Redesigning a minibinder against SecB

The binder covers an exposed strand edge on the preprotein translocase subunit SecB from Chitinophagaceae, along with a neighboring loop and part of the C-terminal tail. Structures and outcomes here are all computed rather than measured, so any effect on binding reflects a model's judgment of the predicted interface.

Target sequence: MAQAIPQLQLKALEVLHAAVSVPQEPNVNIGNFHFNINLDTKADAPNKLLVLIVQVEIKNEDQQHMLGSLVLSNIFEIANFEQVITVEYGGNLNVPPQLTEMLANQAIATARGAMFGLFKGTFLHNAVLPLIDMRPQEQQQGQ

Starting binder, 77 residues: QSPPDDVTFFLFEERDEDDPNSINIDIVLYYPGSDFDRSIRRVERRLREMPDNRRNRRERRRLEAELEFLRELRARQ

A model of the two together, with the target as the first chain:
């Protein structure tokens, strides 16, 4: 298996959805912010693309009230796709763990910046995603 | 150097049971002025009230992890 350095470019970045929701109940205790994040990775090998969809929900501490949401699409082009990504029988793609970590960290950082800009001037202006250390996971190898 | 952090966060990461390409992350921010006792009581209440079944399994695991995190955080304060 080749250990080529990925030649990455961010080809597209799109906000698919963004919303702020003020709680209707006047006595809702927001407390500490709770973020729910989903990262979904797809590959389009013929076009040399990896697509990361990041969904962020911002809720109050007990998760009873949705306060905000964001959906971002991150499209990465890998110029040397065939040298970096292996295609298994059945069409499944093996993405190197270091690349998965880097793209996830980039996508989360992009979401942090997007949230800062989109929620400025709202009660969510201080709902900032912390720095996250996402390491390669051995669980994908047969946990 | 002993860096105090003004904000601490709880992190819980888990791969989706039904989709290996989907990762779910929970993050709760805890500020230095947070009422940790109130947060602990809220998590304990939710665990007592939440049925122990397959649908709730992930959320129960997250709450148990968060409770341990909060108790440790309170003990350091």
């Amino acid at each position: 298996m080749a250990q080529a350095i990925p030649q990455l470019q961010l080809k597209a970045l799109e906000v698919l959805h963004a919303a702020v929701s003020v709680p209707q109940e006047p006595n809702v205790n927001i407390g500490n912010f709770h973020f729910n994040i989903n990262l979904d990775t797809k590959a389009d090998a013929p076009n040399k693309l990896l697509v990361l969809i990041v969904q962020v929900e911002i809720k109050n501490e007990d998760q009873q009230h949705m306060l905000g949401s964001l959906v971002l699409s991150n499209i990465f082009e890998i110029a040397n796709f065939e040298q970096v990504i292996t295609v298994e029988y059945g069409g499944n793609l093996n993405v190197p763990p270091q690349l998965t970590e880097m793209l996830a960290n980039q996508a989360i950082a992009t979401a942090r910046g997007a949230m800062f800009g989109l929620f400025k001037g709202t009660f969510l202006h201080n709902a900032v995603l912390p720095l996250i250390d996402m390491r390669p996971q051995e669980q994908q190898q047969g946990q | 150097q002993s860096p105090p952090d003004d904000v601490t966060f709880f992190l819980f990461e888990e791969r989706d049971e039904d989709d290996p390409n989907s990762i779910n992350i929970d993050i709760v921010l805890y500020y230095p002025g947070s009422d940790f006792d109130r947060s602990i009581r809220r998590v304990e209440r939710r665990l007592r009230e939440m049925p122990d079944n397959r649908r709730n399994r992930r959320e129960r695991r997250r709450l148990e992890a968060e409770l341990e995190f909060l108790r440790e955080l309170r003990a350091r304060q």

The binder's second strand pairs with the target's edge, its Ile23, Ile25, Ile27 and Leu29 making backbone hydrogen bonds to the target's Leu39, Ile37, Phe35 and Phe33. Some of these side chains also meet the target's Pro130, Ile132 and Met134. On the strand's other face, polar binder residues reach the target's His34, Asn36 and Asn38, while the binder's helices approach target residues Glu61 to Gln63. Each trial is compared with the baseline, the best design so far, which at first is this starting design.

The first trial is D26F, on the binder's second strand, where Asp26 hydrogen bonds to the target's His34 and Asn36. By the model, the variant is less likely to bind and is set aside. The ring lies against both residues and reaches the target's Gln63, but it cannot replace the hydrogen bonds, which probably matter more on this polar patch than added surface does.

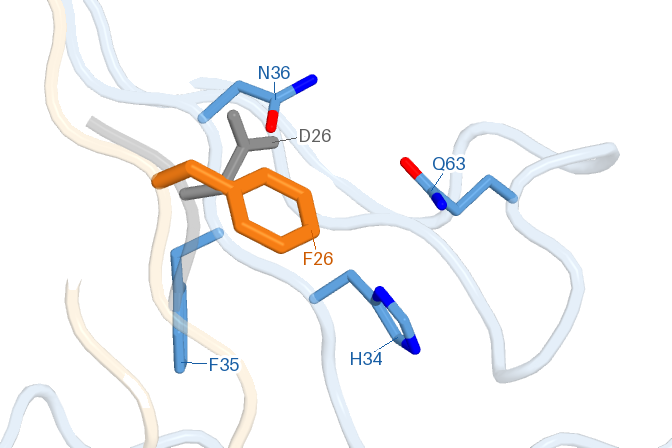
D26F beside the target's His34, Phe35, Asn36 and Gln63, with the old side chain gray, the new one orange and target residues blue. These views use one predicted model apiece and draw its polar contacts as dashes; the description keeps to bonds found in a majority of the models.

Next comes L29T. The binder's Leu29 pairs with the backbone of the target's Phe33 and rests against its Phe35 and Pro130. Predicted binding is about the same, so the baseline stays. Threonine keeps the pairing and the Phe35 contact, loses Pro130 and adds a hydrogen bond to the Phe33 backbone. The polar gain may offset the lost packing.

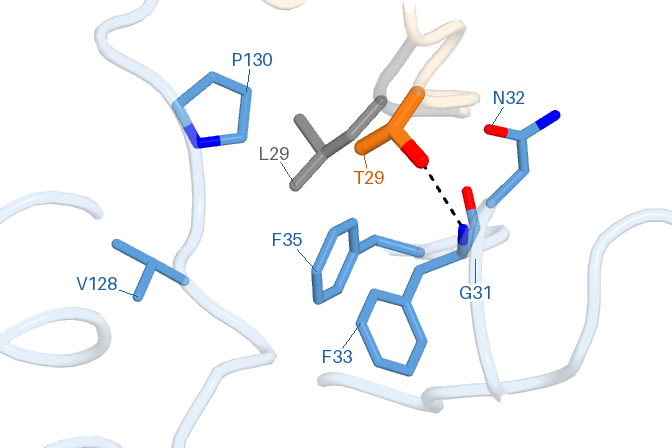
L29T with the target's Phe33, Phe35, Val128 and Pro130.

L29A+R42G+E59Q changes the same leucine and two binder helix residues: Arg42, which leans on the target's Asp62, and Glu59, which hydrogen bonds to its Gln63. The model finds this combination less likely to bind, and it is dropped. Ala29 retains only the backbone pairing, Gly42 has no lasting contact and Gln59 just grazes Gln63. Any of these losses could contribute, as could glycine's tendency to loosen a helix.

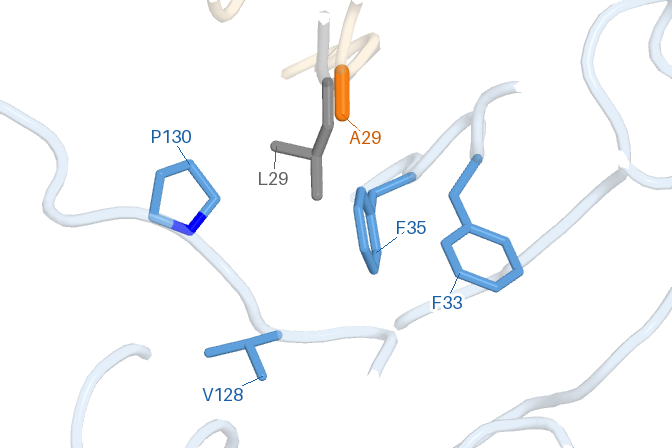
L29A with the target's Phe33, Phe35, Val128 and Pro130.

E13I+N24F+I27V involves both binder strands. Glu13, on the first, only brushes the target's Met134 and Gln137. On the second, Asn24 hydrogen bonds to the target's Asn38, and Ile27 contacts its Phe35, Pro130 and Ile132. The result is more likely to bind, by the model, and becomes the baseline. Ile13 now sits against Met134, Phe24 covers Asn38, and Val27 keeps its pairing and its contacts with Phe35 and Pro130 while giving up Ile132. Replacing a charge beside methionine with a hydrophobic group is a plausible gain, though no change is tested alone.

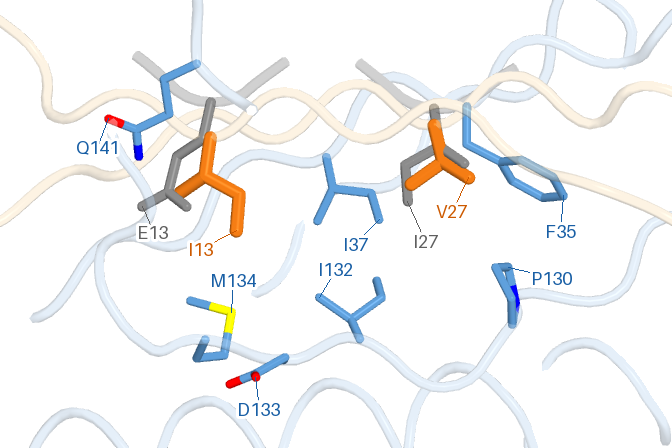
I27V and E13I with the target's Phe35, Ile37, Pro130, Ile132 and Met134.

R62G removes a side chain from the binder's second helix that makes only glancing contact with the target's His34 and Gln63. The model rates the variant less likely to bind, and arginine stays. Glycine makes no steady contact, and the binder's Asp26 loses its hydrogen bond to His34. Arginine may help hold that polar cluster together, or glycine may simply weaken the helix.

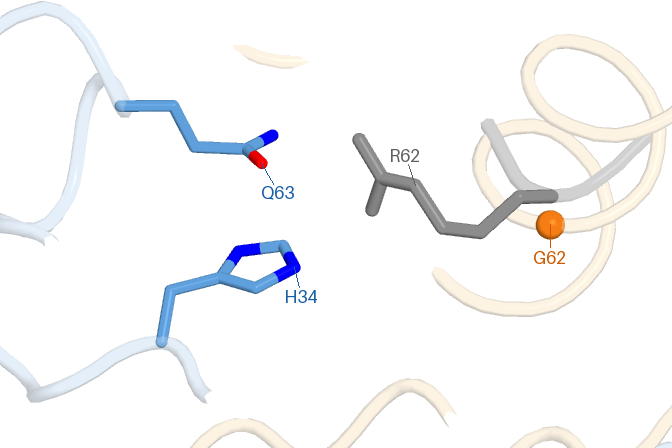
R62G with the target's His34 and Gln63.

In I13F+L29I, the binder's Ile13 starts against the target's Met134, and its Leu29 against Phe35 and Pro130. Binding becomes far less likely in the model, so neither change is kept. Phe13 holds Met134 and adds the target's Arg135, while Ile29 keeps the leucine's partners. The binder's Asn21 loses the target's Leu93, and its Tyr31 loses a hydrogen bond to the target's Asn32, but the contacts do not explain so large a drop.

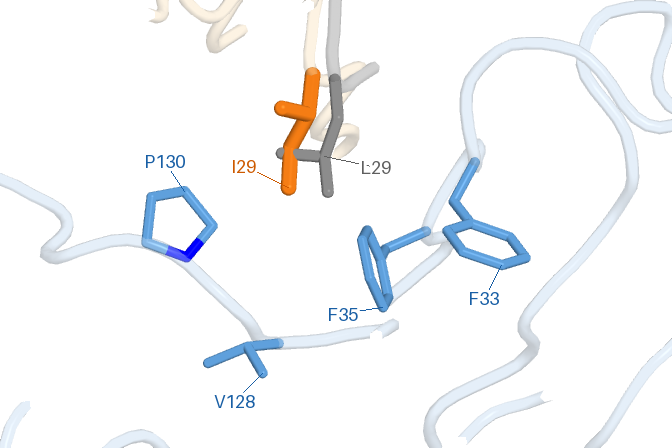
L29I with the target's Phe33, Phe35, Val128 and Pro130.

The next trial is F12I+I25V+V28P. The binder's Phe12 has no steady partner, Ile25 pairs with the target's Ile37 and contacts its Leu39 and Met134, and Val28 lies against its His34. This design is far less likely to bind, by the model, and is discarded. Ile12 skims the target's Glu138, Val25 no longer reaches Leu39, and Pro28 still meets His34. The binder's Leu29 also loses the target's Phe35. Proline lacks an amide hydrogen and fits poorly within a sheet, making it a reasonable suspect, though the shorter Val25 may share the blame.

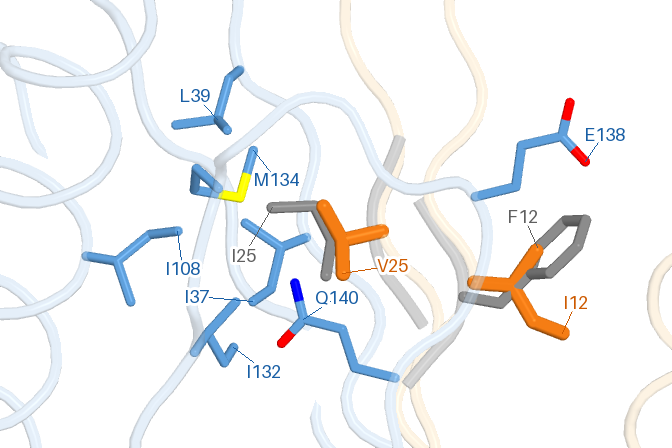
I25V and F12I with the target's Ile37, Leu39, Ile108, Met134 and Glu138.

D26W returns to the binder aspartate that bridges the target's His34 and Asn36. The model judges it less likely to bind, leaving the baseline in place. Tryptophan lies against Asn36 and hydrogen bonds to it but loses His34. As with phenylalanine, a large ring seems a poor substitute for a compact group that serves both partners.

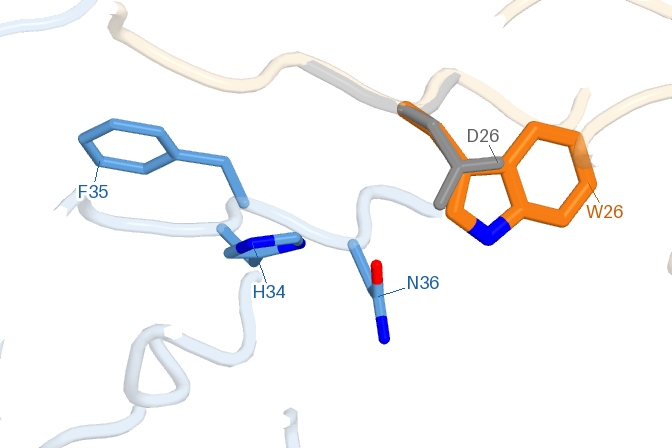
D26W with the target's His34, Phe35 and Asn36.

L11A+S22T alters the binder's Leu11, which contacts the target's Ile132 and Gln140, and Ser22, which hydrogen bonds to its Asn38. The pair makes binding more likely in the model and is carried forward. Ala11 gives up Ile132 but forms a backbone hydrogen bond with Gln140, Thr22 bonds to the target's Asp40 instead of Asn38, and the binder's Phe12 now meets the target's Glu138. A smaller side chain may let the tail settle along the first strand, although threonine's preference for strands could also help.

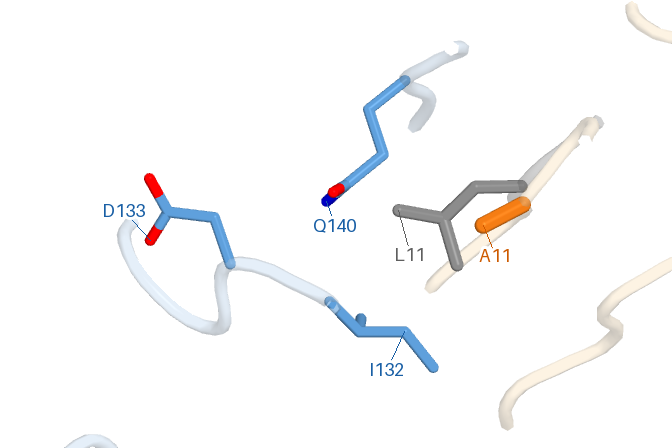
L11A with the target's Ile132, Asp133 and Gln140.

A11Y+F12L changes that binder alanine, paired with the target's Gln140, and the phenylalanine lying against its Glu138. By the model, the variant is far less likely to bind, and it is set aside. Tyr11 reaches the target's Ile132 and Asp133, hydrogen bonding to the latter's backbone, while Leu12 only grazes its Gln137. The backbone bonds from binder positions 11 and 13 to Gln140 and Glu138 disappear, suggesting that the new side-chain contacts cannot make up for lost pairing with the tail.

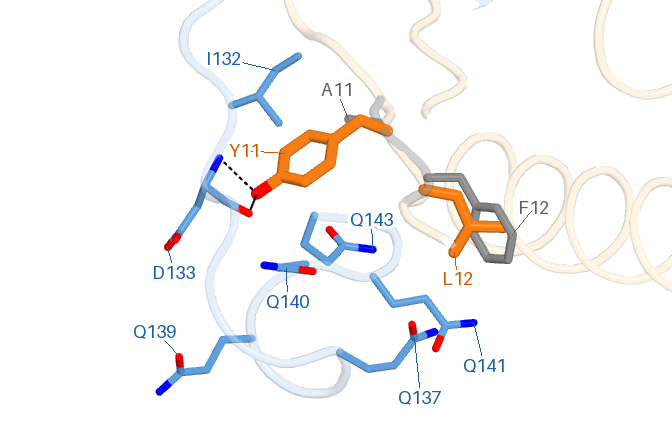
A11Y and F12L with the target's Ile132, Asp133, Gln137 and Gln140.

Y31M lies in the loop after the binder's second strand. Tyr31 contacts the target's Asn32 and Phe33, with hydrogen bonds involving Asn32 and the backbone of Asn126. The model calls this change more likely to bind, and it joins the baseline. Met31 keeps the backbone bond to Asn32 and fits among the target's Gly31, Phe33 and Asn126, while the binder's Leu29 gains the target's Ala127. A flexible nonpolar chain probably suits this corner better than a rigid ring, even without the bond to Asn126.

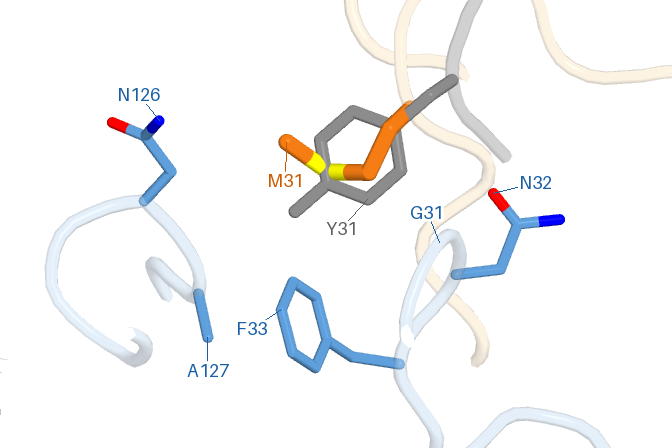
Y31M with the target's Gly31, Asn32, Phe33, Asn126 and Ala127.

R15A shortens a residue on the binder's first strand that has no lasting target contact. The predicted likelihood of binding is essentially unchanged, and the baseline stands. Alanine has no partner either, so this position appears to contribute little to the interface.

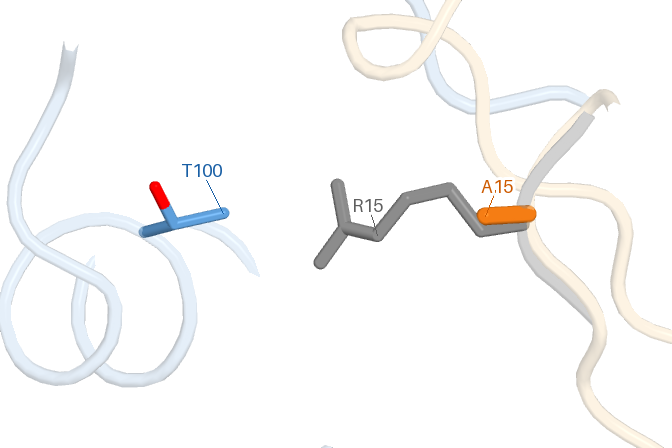
R15A with the target's Thr100.

F12Y+V27A+R42K touches three parts of the binder. Phe12 lies against the target's Glu138, and Val27 against its Phe35, Leu129 and Pro130. Arg42 contacts the target's Asp62 and forms a salt bridge with its Glu61. The model makes this variant far less likely to bind, and it is dropped. Tyr12 has no steady contact, Ala27 retains only Phe35, and Lys42 merely brushes Glu61 despite keeping the charge. Thinner hydrophobic packing and the lost salt bridge are both plausible causes.

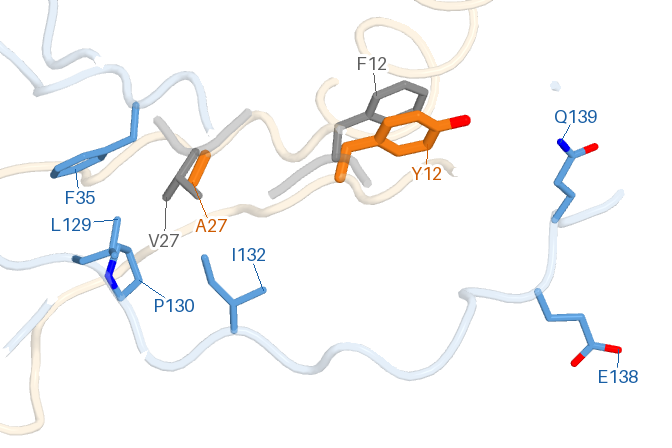
V27A and F12Y with the target's Phe35, Leu129, Pro130 and Glu138.

F9L+D26E+R42F changes the binder's Phe9, which touches the target's Pro130 and Gln140 through Gly142 and pairs with the Gly142 backbone. It also replaces Asp26, bonded to the target's His34 and Asn36, and Arg42, bridged to its Glu61. Binding is again far less likely by the model, so the baseline holds. Leu9 retains only Pro130, and the first strand loses its backbone bonds to the tail. Glu26 touches Asn36 without the aspartate's hydrogen bonds, and Phe42 meets only the target's Asp62. The ring at position 9 may anchor the tail, but these losses cannot be separated.

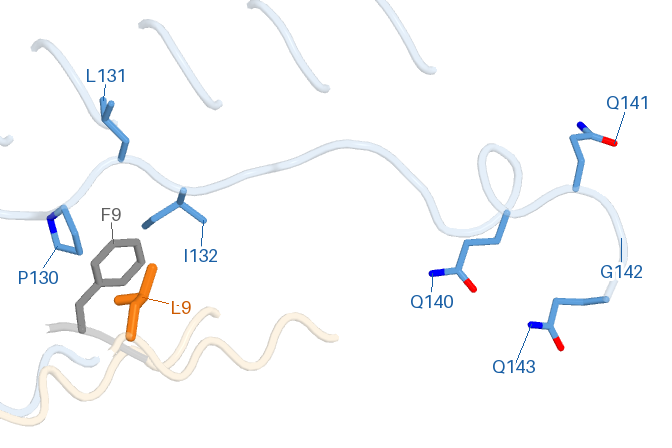
F9L with the target's Pro130, Ile132, Gln140, Gln141 and Gly142.

I23F+D26Y puts two rings on the binder's second strand, where Ile23 contacts the target's Leu39 and Met134 and Asp26 bonds to its His34 and Asn36. The design comes out less likely to bind in the model and is not kept. Phe23 holds the old contacts and adds the target's Thr100. Tyr26 bonds to His34 but loses Asn36, and the binder's Glu59 and Arg62 lose their target partners. This fits the earlier results at position 26, though the effect of Phe23 remains unknown.

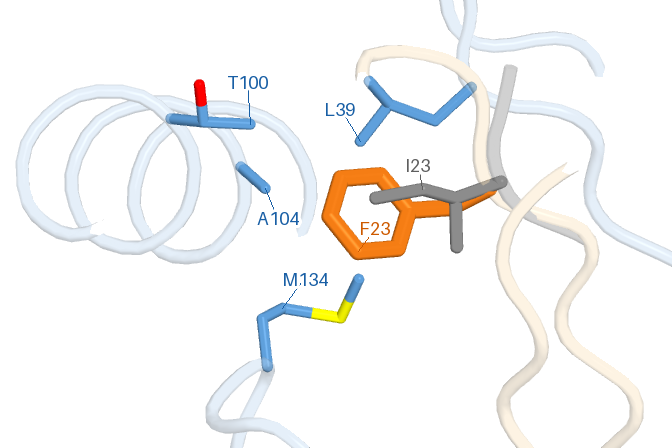
I23F with the target's Leu39, Thr100, Ala104 and Met134.

F9L+V28A+A65I replaces the binder's Phe9, set between the target's Pro130 and tail, Val28, against its His34, and Ala65, a helix residue just grazing its Gln139. By the model, this variant is far less likely to bind, and it is discarded. The binder cannot be placed reliably, so there are no new contacts to interpret. Both trials containing F9L fare badly, but neither isolates it.

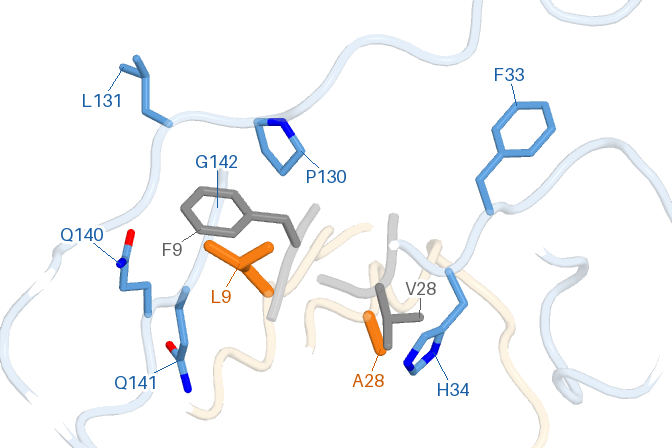
F9L and V28A with the target's Phe33, His34, Pro130, Gln140 and Gly142.

The best design is the baseline reached with Y31M, carrying L11A+E13I+S22T+N24F+I27V+Y31M. By the model it is far more likely to bind than the starting design, and its interface is predicted with confidence.

Final binder: QSPPDDVTFFAFIERDEDDPNTIFIDVVLYMPGSDFDRSIRRVERRLREMPDNRRNRRERRRLEAELEFLRELRARQ

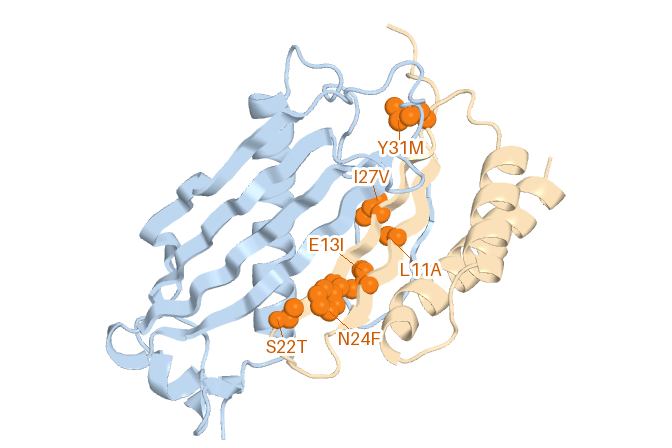
The final complex, with the target pale blue, the binder pale orange and side chains that differ from the start shown as orange spheres.

The predictions favor a binder that pairs along the target's edge from Phe33 to Thr41 and uses another strand to hold the tail from Glu138 to Gly142. Binder positions 23, 25, 27 and 29 carry medium-sized hydrophobic side chains toward the target's Phe35, Ile37, Leu39, Pro130 and Met134, with threonine tolerated at 29. Flexible methionine is preferred to tyrosine at binder position 31. On the binder's first strand, the favored pattern is phenylalanine at 9 and 12, a small residue at 11 and isoleucine at 13. That pattern, like Thr22 and Phe24, rests on combined changes.

On the polar side, the predictions favor the binder's Asp26 bridging the target's His34 and Asn36, with binder Arg62 nearby and, less certainly, binder Arg42 facing the target's Glu61. They argue most directly against rings at binder position 26 and glycine at 62. More tentatively, they disfavor proline in the pairing strand, alanine at 27 or 29, and first-strand changes that give up backbone pairing with the target's tail.